User: A phenylalanine on one of the target's helices, touched by both the helix and the strands of a minibinder, marks this site on SM-20-related protein from Bdellovibrio.

The target sequence is MNTGIRGDFTLWLEQDTGSDLQKQFLAELEILRQKLNKNFYLGLQRFESHFALYPPGGGYDKHIDNHRGSGARRITFILYLNAHWQKGDGGELSLYSPEDENLLLAQVQPRLGTFVLFRSDLFPHQVEKSHSPRLSLTGWFRNDAS

The starting binder is MTEEELSNFPGQIRLIAIHIKKSKKKSGHGVIKVTYKDENGKKRKATLIYYLDKENKIFYVVKPLDDDDEEEEEEQ

Co-folded model of the target and the binder:
Amino acid sequence: MNTGIRGDFTLWLEQDTGSDLQKQFLAELEILRQKLNKNFYLGLQRFESHFALYPPGGGYDKHIDNHRGSGARRITFILYLNAHWQKGDGGELSLYSPEDENLLLAQVQPRLGTFVLFRSDLFPHQVEKSHSPRLSLTGWFRNDAS
Amino acid sequence: MTEEELSNFPGQIRLIAIHIKKSKKKSGHGVIKVTYKDENGKKRKATLIYYLDKENKIFYVVKPLDDDDEEEEEEQ
Repeated sequence: MNTGIRGDFTLWLEQDTGSDLQKQFLAELEILRQKLNKNFYLGLQRFESHFALYPPGGGYDKHIDNHRGSGARRITFILYLNAHWQKGDGGELSLYSPEDENLLLAQVQPRLGTFVLFRSDLFPHQVEKSHSPRLSLTGWFRNDAS
Repeated sequence: MTEEELSNFPGQIRLIAIHIKKSKKKSGHGVIKVTYKDENGKKRKATLIYYLDKENKIFYVVKPLDDDDEEEEEEQ
């Protein structure tokens, strides 16, 4: 039995009664890609994702993503997968203004079903130290051909 | 993962897509409560946090609400 997390969507759909949910998820992401392109002229060509598991005690200091990448990752998305996350467990994501890194715009717990989407490289963000394992599906809309 | 957990996810992506279409690139930062139907037809609520500006600096957060008894005022 698969007890870990892998970098594709097939695993979580194998525990559902149908394959249609994966198709719906992918279709909704494709529609979102098209709308982002139409409304913001971002040139998004595709998307990719992987599961990420962070052990207890982990966090990230305030930073902006992708300083060392190719720059093709234009939009970050995160689906949080932690069913019973409580206040005091830590692990909050804090998103700050691109105009003022001290201005907090959103802070969210990594609870199951919370979905986050933001321009990569533009929003400073921080992840508070967590006291439980923290699981997410992290991905990007990219502006390059695969 | 439960079936309920899986059925909520595509609906949350749709909320973002709808807001993008309706916003017509108006600048703003806000928090709104929304109601939607999940893939099983069940009514769900979520909080949508958004930031848009005219330089296309955008973020969205969708936070599902597990409590259906909050029938508060939705949008301003």

How do they fit together?

Model: Every structure and binding effect here is computed, not measured. That phenylalanine is the target's Phe40. The binder's helix lies along target Phe25, Glu28 and Leu32, while its third strand pairs with target Phe115, Leu117 and Arg119. Substitutions are always in the binder, and each variant is compared with the reference, the best design so far.

User: What do Pro10Phe, Ile13Val and Ile58Phe do? Pro10 touches target Gln24 and Phe25, Ile13 the patch around Leu32, and Ile58 Phe40 and Ile75.

Model: The variant is predicted to bind more tightly and becomes the reference. Phe58 keeps its backbone hydrogen bond to target Arg119 and additionally reaches Leu36, Leu42 and Leu117. Phe10 rests on Glu28, and Val13 retains only Glu28 and Leu32. The ring probably fills a hydrophobic pocket better, though no substitution can take the credit alone.

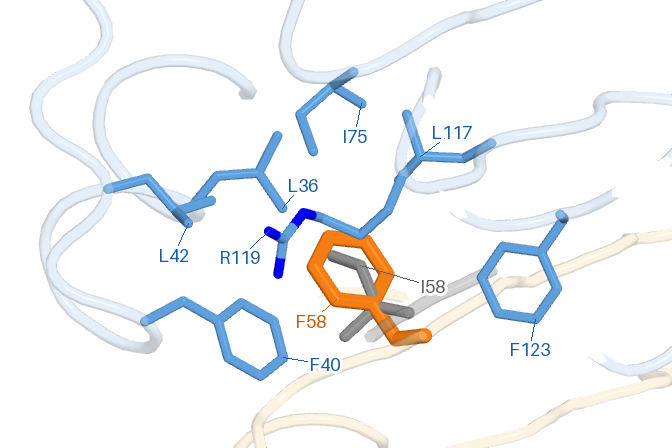
Ile58Phe is shown near Leu36, Phe40 and Leu117, with the old side chain gray, the new one orange and target residues blue. Each close-up shows one of several predicted models, with close polar atoms joined by dashes; the text follows the consensus of the predictions, so the two can differ.

User: And Leu6Ile, Phe9Ile and Gln12Asp? Leu6 touches target Gln24 and Phe25, Phe9 lies among Phe25, Glu28, Leu79 and Phe115, and Gln12 hydrogen-bonds to Gly113's backbone.

Model: This comes out behind in the prediction. Both isoleucines leave target Phe25, and Asp12 loses the hydrogen bond. The helix seems to suffer from side chains with less reach.

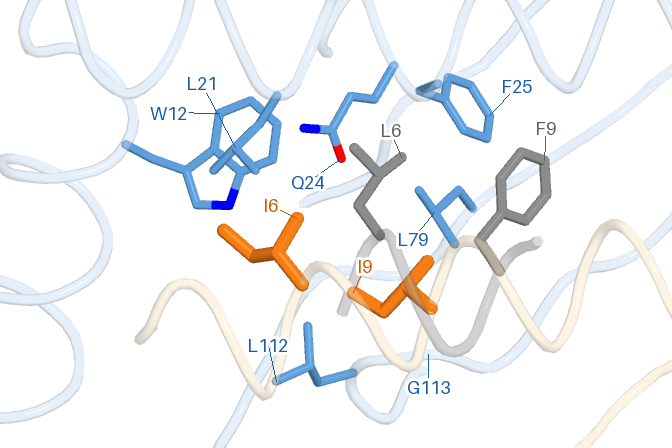
Phe9Ile and Leu6Ile appear with target Trp12, Phe25 and Leu79.

User: What about Leu6Phe, again beside target Gln24 and Phe25, with Asp66Arg, replacing a salt bridge to Arg111?

Model: It is predicted to bind more weakly. Phe6 finds target Leu21 and Phe25, but Arg66 puts a positive charge beside Arg111. Repulsion is a plausible cost, even though binder Asp69 takes over the bridge.

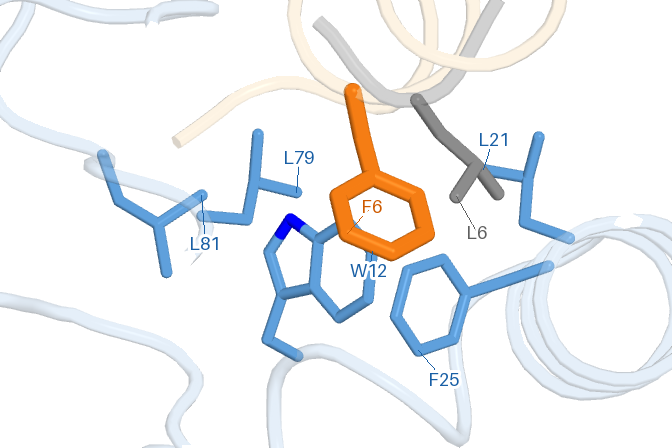
Leu6Phe is drawn near target Leu21 and Phe25, with the old binder laid onto the new pose.

User: How do Phe59Met and Val62Ile fare? Phe59 sits among target Leu95, Leu105, Ala106, Phe118 and Phe123, and Val62 pairs with Phe115's backbone.

Model: They come out ahead in the prediction and join the reference. Both keep the same partners, and binder Ile16 gains target Leu117. Flexible methionine may fit the pocket more comfortably, but the contacts don't settle it.

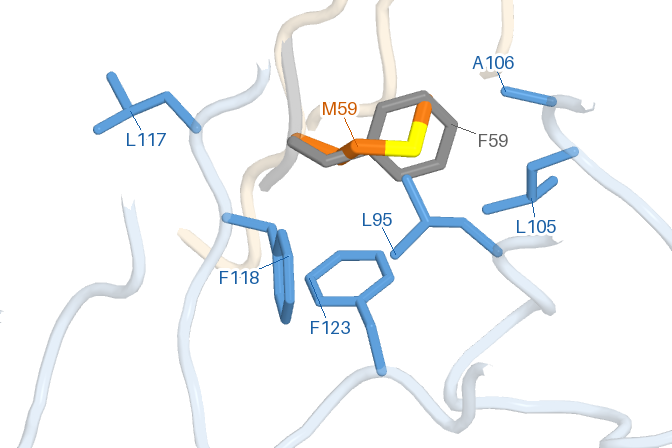
Phe59Met sits among target Leu95, Leu105, Phe118 and Phe123.

User: Lys21 only grazes target Asn39, and Ser27 has no lasting contact. What of Lys21Asp with Ser27Leu?

Model: The pair is predicted to bind more weakly. Asp21 forms salt bridges with target Lys35 and Lys38 and a hydrogen bond with Asn39, while Leu27 finds no partner. Binder Met1, however, loses target Phe25 and Leu137. Exposed salt bridges often gain little because water competes, and aspartate suits helices poorly.

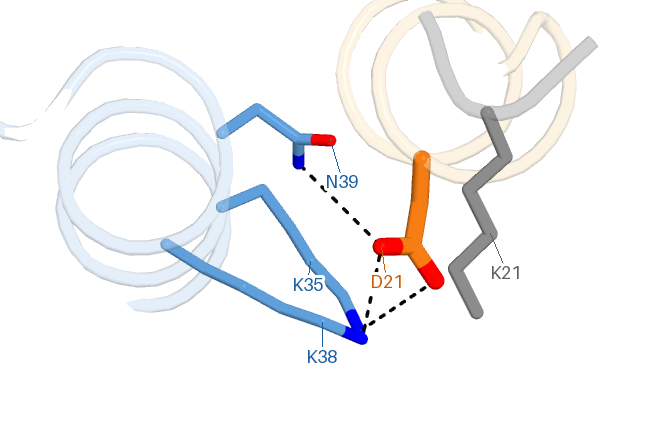
Lys21Asp is shown with target Lys35, Lys38 and Asn39.

User: Suppose Lys21Asp comes with Val13Ile and Ile18Asp. Val13 touches target Glu28 and Leu32, and Ile18 has no steady partner.

Model: The prediction puts this behind. Ile13 adds target Phe25 and Phe115, Asp21 bridges both lysines, and Asp18 stays unengaged. Binder Met1 again loses its partners, so the added packing may come at the helix tip's expense.

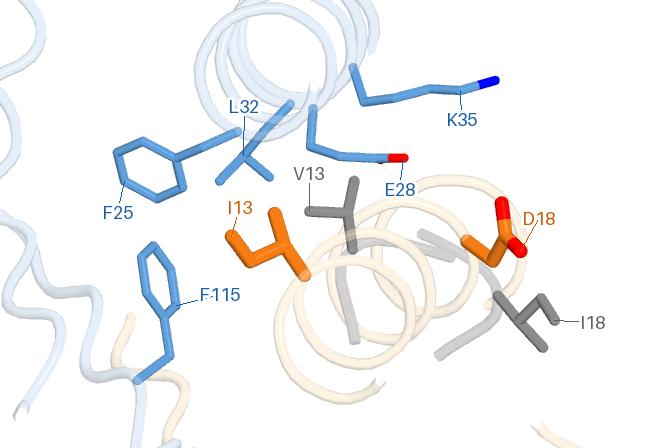
Val13Ile and Ile18Asp appear with target Phe25, Glu28, Leu32 and Phe115.

User: And Val13Ile and Lys21Asp with Met1Leu, where methionine touches target Phe25 and Leu137?

Model: That is predicted to bind much more weakly. Ile13 adds target Phe115 and Asp21 bridges Lys35, but Leu1 merely brushes Leu79. Together, the substitutions may unseat the start of the helix.

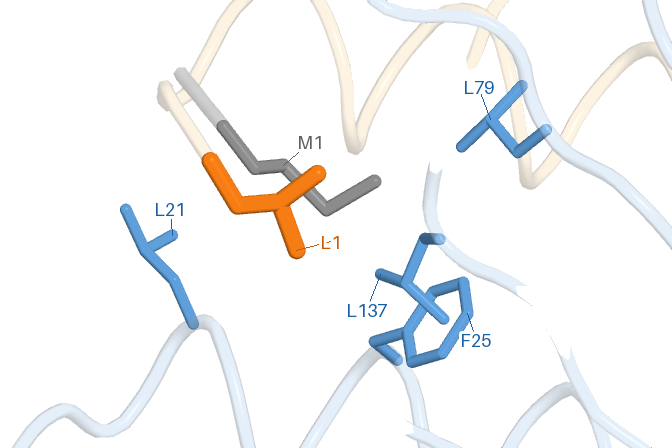
Met1Leu is drawn with target Phe25, Leu79 and Leu137.

User: What if Val13Ile and Lys21Asp accompany Lys63Arg, whose lysine rests on target Val108?

Model: It falls behind in the prediction. Arg63 adds target Thr114, Ile13 spreads onto Phe25 and Phe115, and Asp21 makes its bridges. Binder Met1 moves to target Leu112, suggesting that the new contacts don't repay the rearrangement.

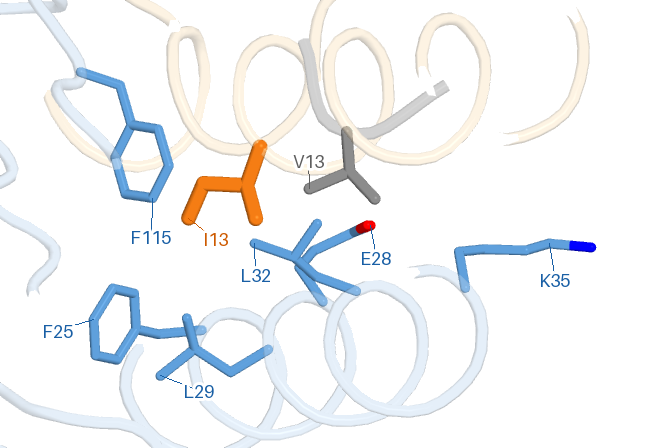
Val13Ile lies near target Phe25, Glu28, Leu32 and Phe115.

User: How about Phe9Ala, Lys21Asp and His29Leu? Phe9 now touches target Leu29 too, and binder His29 hydrogen-bonds to Leu105's backbone.

Model: This variant is predicted to bind more weakly. Ala9 keeps only target Leu79, and the new leucine touches Leu105 but cannot make the hydrogen bond. Asp21's bridge to Lys35 apparently doesn't offset those losses.

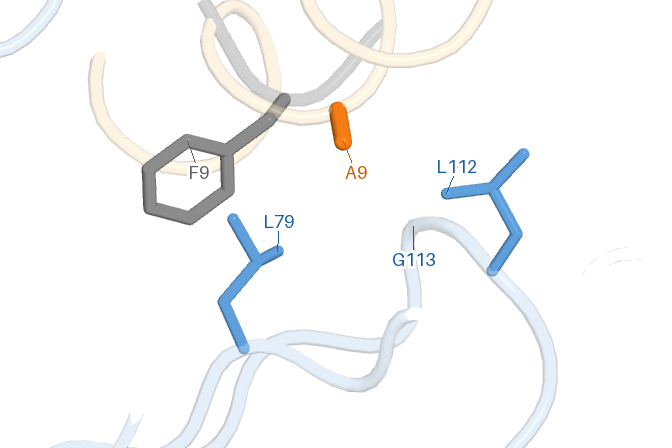
Phe9Ala is shown near target Leu79, Leu112 and Gly113, with the old binder laid onto the new pose.

User: What about Lys21Asp, Lys33Tyr and Leu52Lys? Lys33 has no stable contact, and Leu52 leans on target Phe40.

Model: They come out far behind in the prediction. Lys52 still touches target Phe40, Tyr33 finds nothing, and Asp21 bridges Lys35. Binder Met1 and Leu6 both leave target Phe25, though the contacts hardly explain so large a drop.

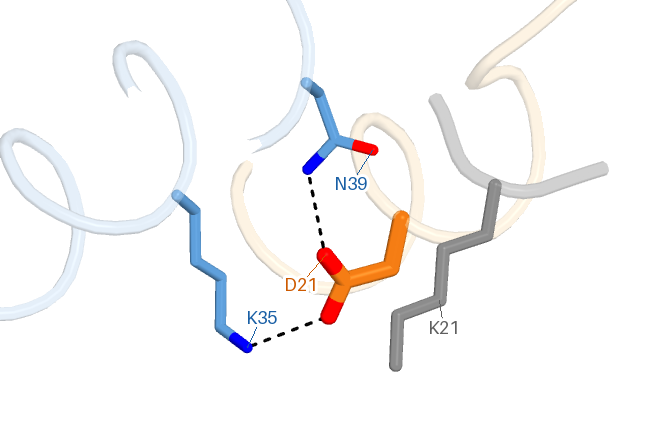
Lys21Asp appears beside target Lys35 and Asn39.

User: And Lys21Asp with Met1Phe and Glu5Tyr? Met1 touches target Phe25 and Leu137, and Glu5 touches Leu112.

Model: The result is predicted to bind far more weakly. Tyr5 keeps target Leu112 and Asp21 bridges Lys35, but Phe1 has no settled contact. A rigid ring may not fit where methionine does.

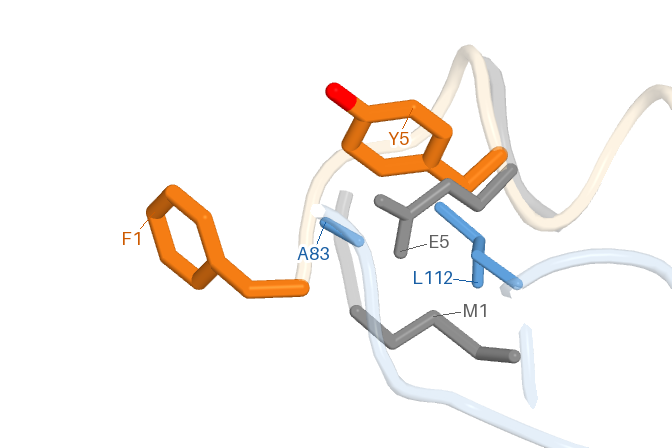
Met1Phe and Glu5Tyr are drawn with target Ala83 and Leu112, the old binder laid onto the new pose.

User: What do Glu3Pro and Tyr51Phe do? Glu3 touches target Leu21, and Tyr51 touches Pro98, Leu105 and Phe123.

Model: The prediction is about level, so the reference stays. Both keep their partners, although binder Lys57 loses its bridge to target Glu99. The tyrosine's hydroxyl looks dispensable, and proline is often tolerated at the start of a helix.

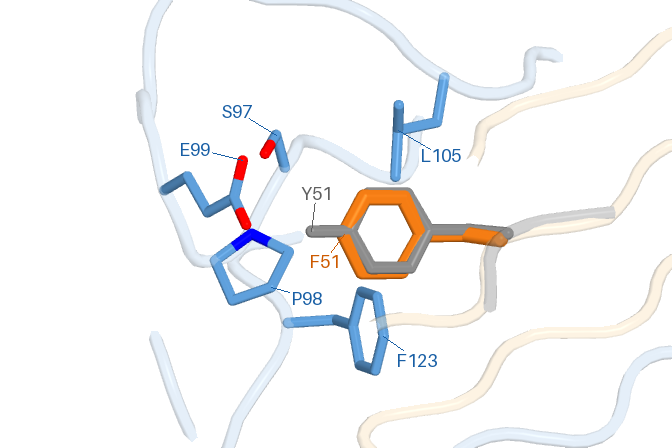
Tyr51Phe is shown against target Pro98, Leu105 and Phe123.

User: What about Tyr51Trp at that same patch, with Ile49Met and Pro64Glu? Ile49 touches target Ala106, and Pro64 touches Gly113 and Thr114.

Model: This one comes out behind in the prediction. Trp51 and Met49 gain no partners, Glu64 loses target Thr114, and binder His29 loses its hydrogen bond. The added bulk may disturb neighbors without improving packing.

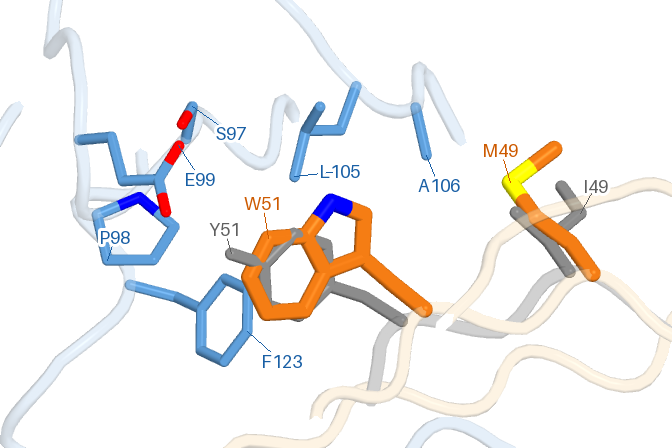
Tyr51Trp and Ile49Met appear with target Pro98, Leu105, Ala106 and Phe123.

User: And Ala17Gln, Phe58Val and Asp66Asn? Ala17 touches target Lys35, Phe58 occupies the pocket by Phe40, and Asp66 bridges Arg111.

Model: They are predicted to bind much more weakly. The model gives no reliable placement for the binder, so new contacts can't be described. Underfilling the pocket and removing the bridging charge are both plausible causes.

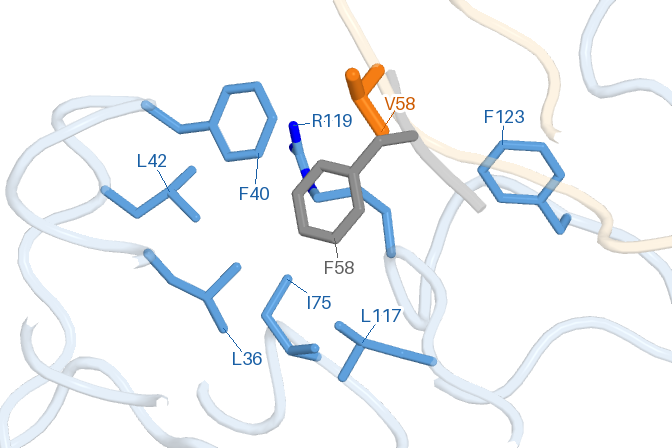
Phe58Val is shown near target Leu36, Phe40 and Leu117, with the variant laid onto the earlier design's pose.

User: How do Phe9Lys, Met59Trp and Asp66Trp fare? They replace the ring by target Phe25, the methionine by Leu95 and Phe118, and the bridge to Arg111.

Model: The prediction leaves them far behind, and the binder shifts position. Lys9 only skims target Leu135, Trp59 keeps just Leu105 and Phe123, and Trp66 rests on Gly113. Lysine probably suits the greasy patch badly, and tryptophan may be too large for the methionine's pocket.

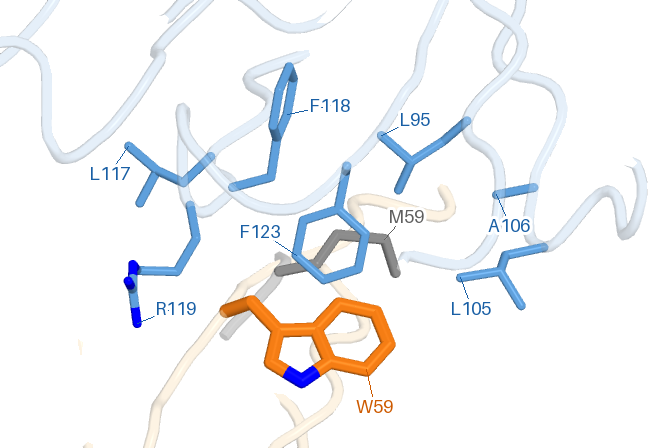
Met59Trp is drawn with target Leu95, Leu105, Phe118 and Phe123.

User: What of Lys21Arg, Leu52Glu and Glu70Gln? Lys21 grazes target Asn39, Leu52 touches Phe40, and Glu70 has no regular partner.

Model: Predicted binding is essentially unchanged, and the reference stands. Arg21 likewise grazes target Asn39, while Glu52 and Gln70 make no lasting contact. Leu52's packing therefore seems expendable.

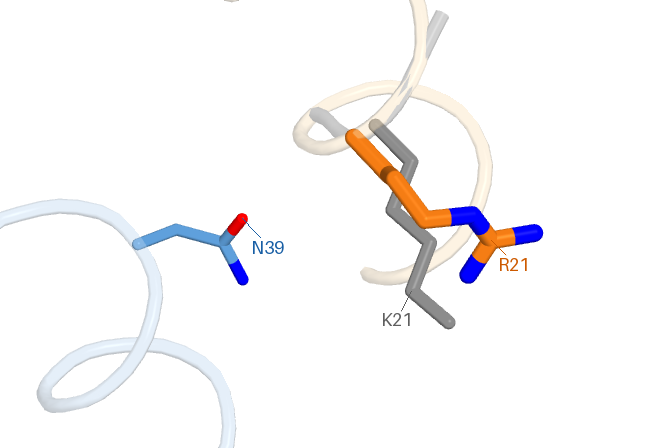
Lys21Arg is shown beside target Asn39.

User: And Gly11Leu with Lys63Arg? Gly11 has no steady contact, and Lys63 rests on target Val108.

Model: The pair is predicted to bind far more weakly. Leu11 doesn't engage the target, Arg63 only brushes Thr114, and binder Lys57 loses its bridge to Glu99. Leucine might crowd the binder's own fold, but the contacts leave the size of the loss unexplained.

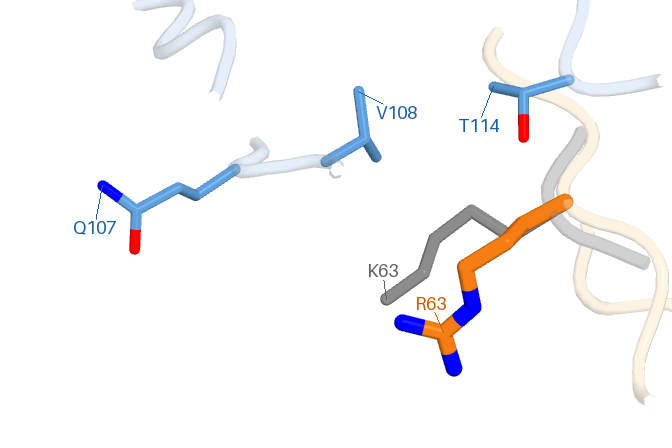
Lys63Arg appears with target Gln107, Val108 and Thr114.

User: What about just Met1Leu and Lys21Asp, at the contacts with target Phe25, Leu137 and Asn39?

Model: It comes out behind in the prediction. Leu1 keeps both partners and adds target Leu21, Asp21 scarcely reaches Asn39, and binder Asp66 loses its bridge. The drop is larger with Val13Ile added, which suggests that isoleucine hurts in this combination.

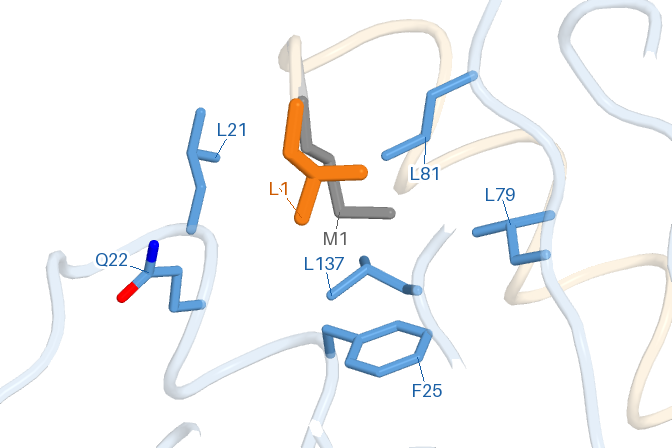
Met1Leu is shown with target Leu21, Phe25 and Leu137.

User: Which design is best overall, and what does this target want?

Model: The best carries Pro10Phe, Ile13Val, Ile58Phe, Phe59Met and Val62Ile. It is predicted to bind much more tightly than the start, with a confidently modelled interface.

Its sequence is MTEEELSNFFGQVRLIAIHIKKSKKKSGHGVIKVTYKDENGKKRKATLIYYLDKENKFMYVIKPLDDDDEEEEEEQ

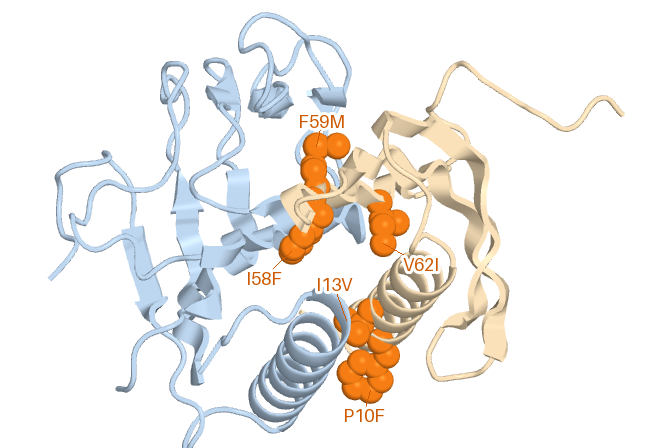
The final complex shows the target in pale blue, the binder in pale orange and the side chains that differ from the start as orange spheres.

The predictions favor a strand paired with target Phe115, Leu117 and Arg119, carrying a large aromatic at binder position 58 for the Phe40 pocket and a flexible hydrophobic side chain at 59 for the Leu95 pocket. On the helix side, they favor Met1, Leu6 and Phe9 around target Phe25, with a compact valine at 13. Tyrosine or phenylalanine suits position 51, and an acid at 66 complements target Arg111.

They disfavor smaller or charged residues at 9, valine at 58, tryptophan at 59 and arginine at 63. Every variant with aspartate at 21 also falls behind in the prediction, even when it makes salt bridges. Because the substitutions come in groups, these preferences remain inferences.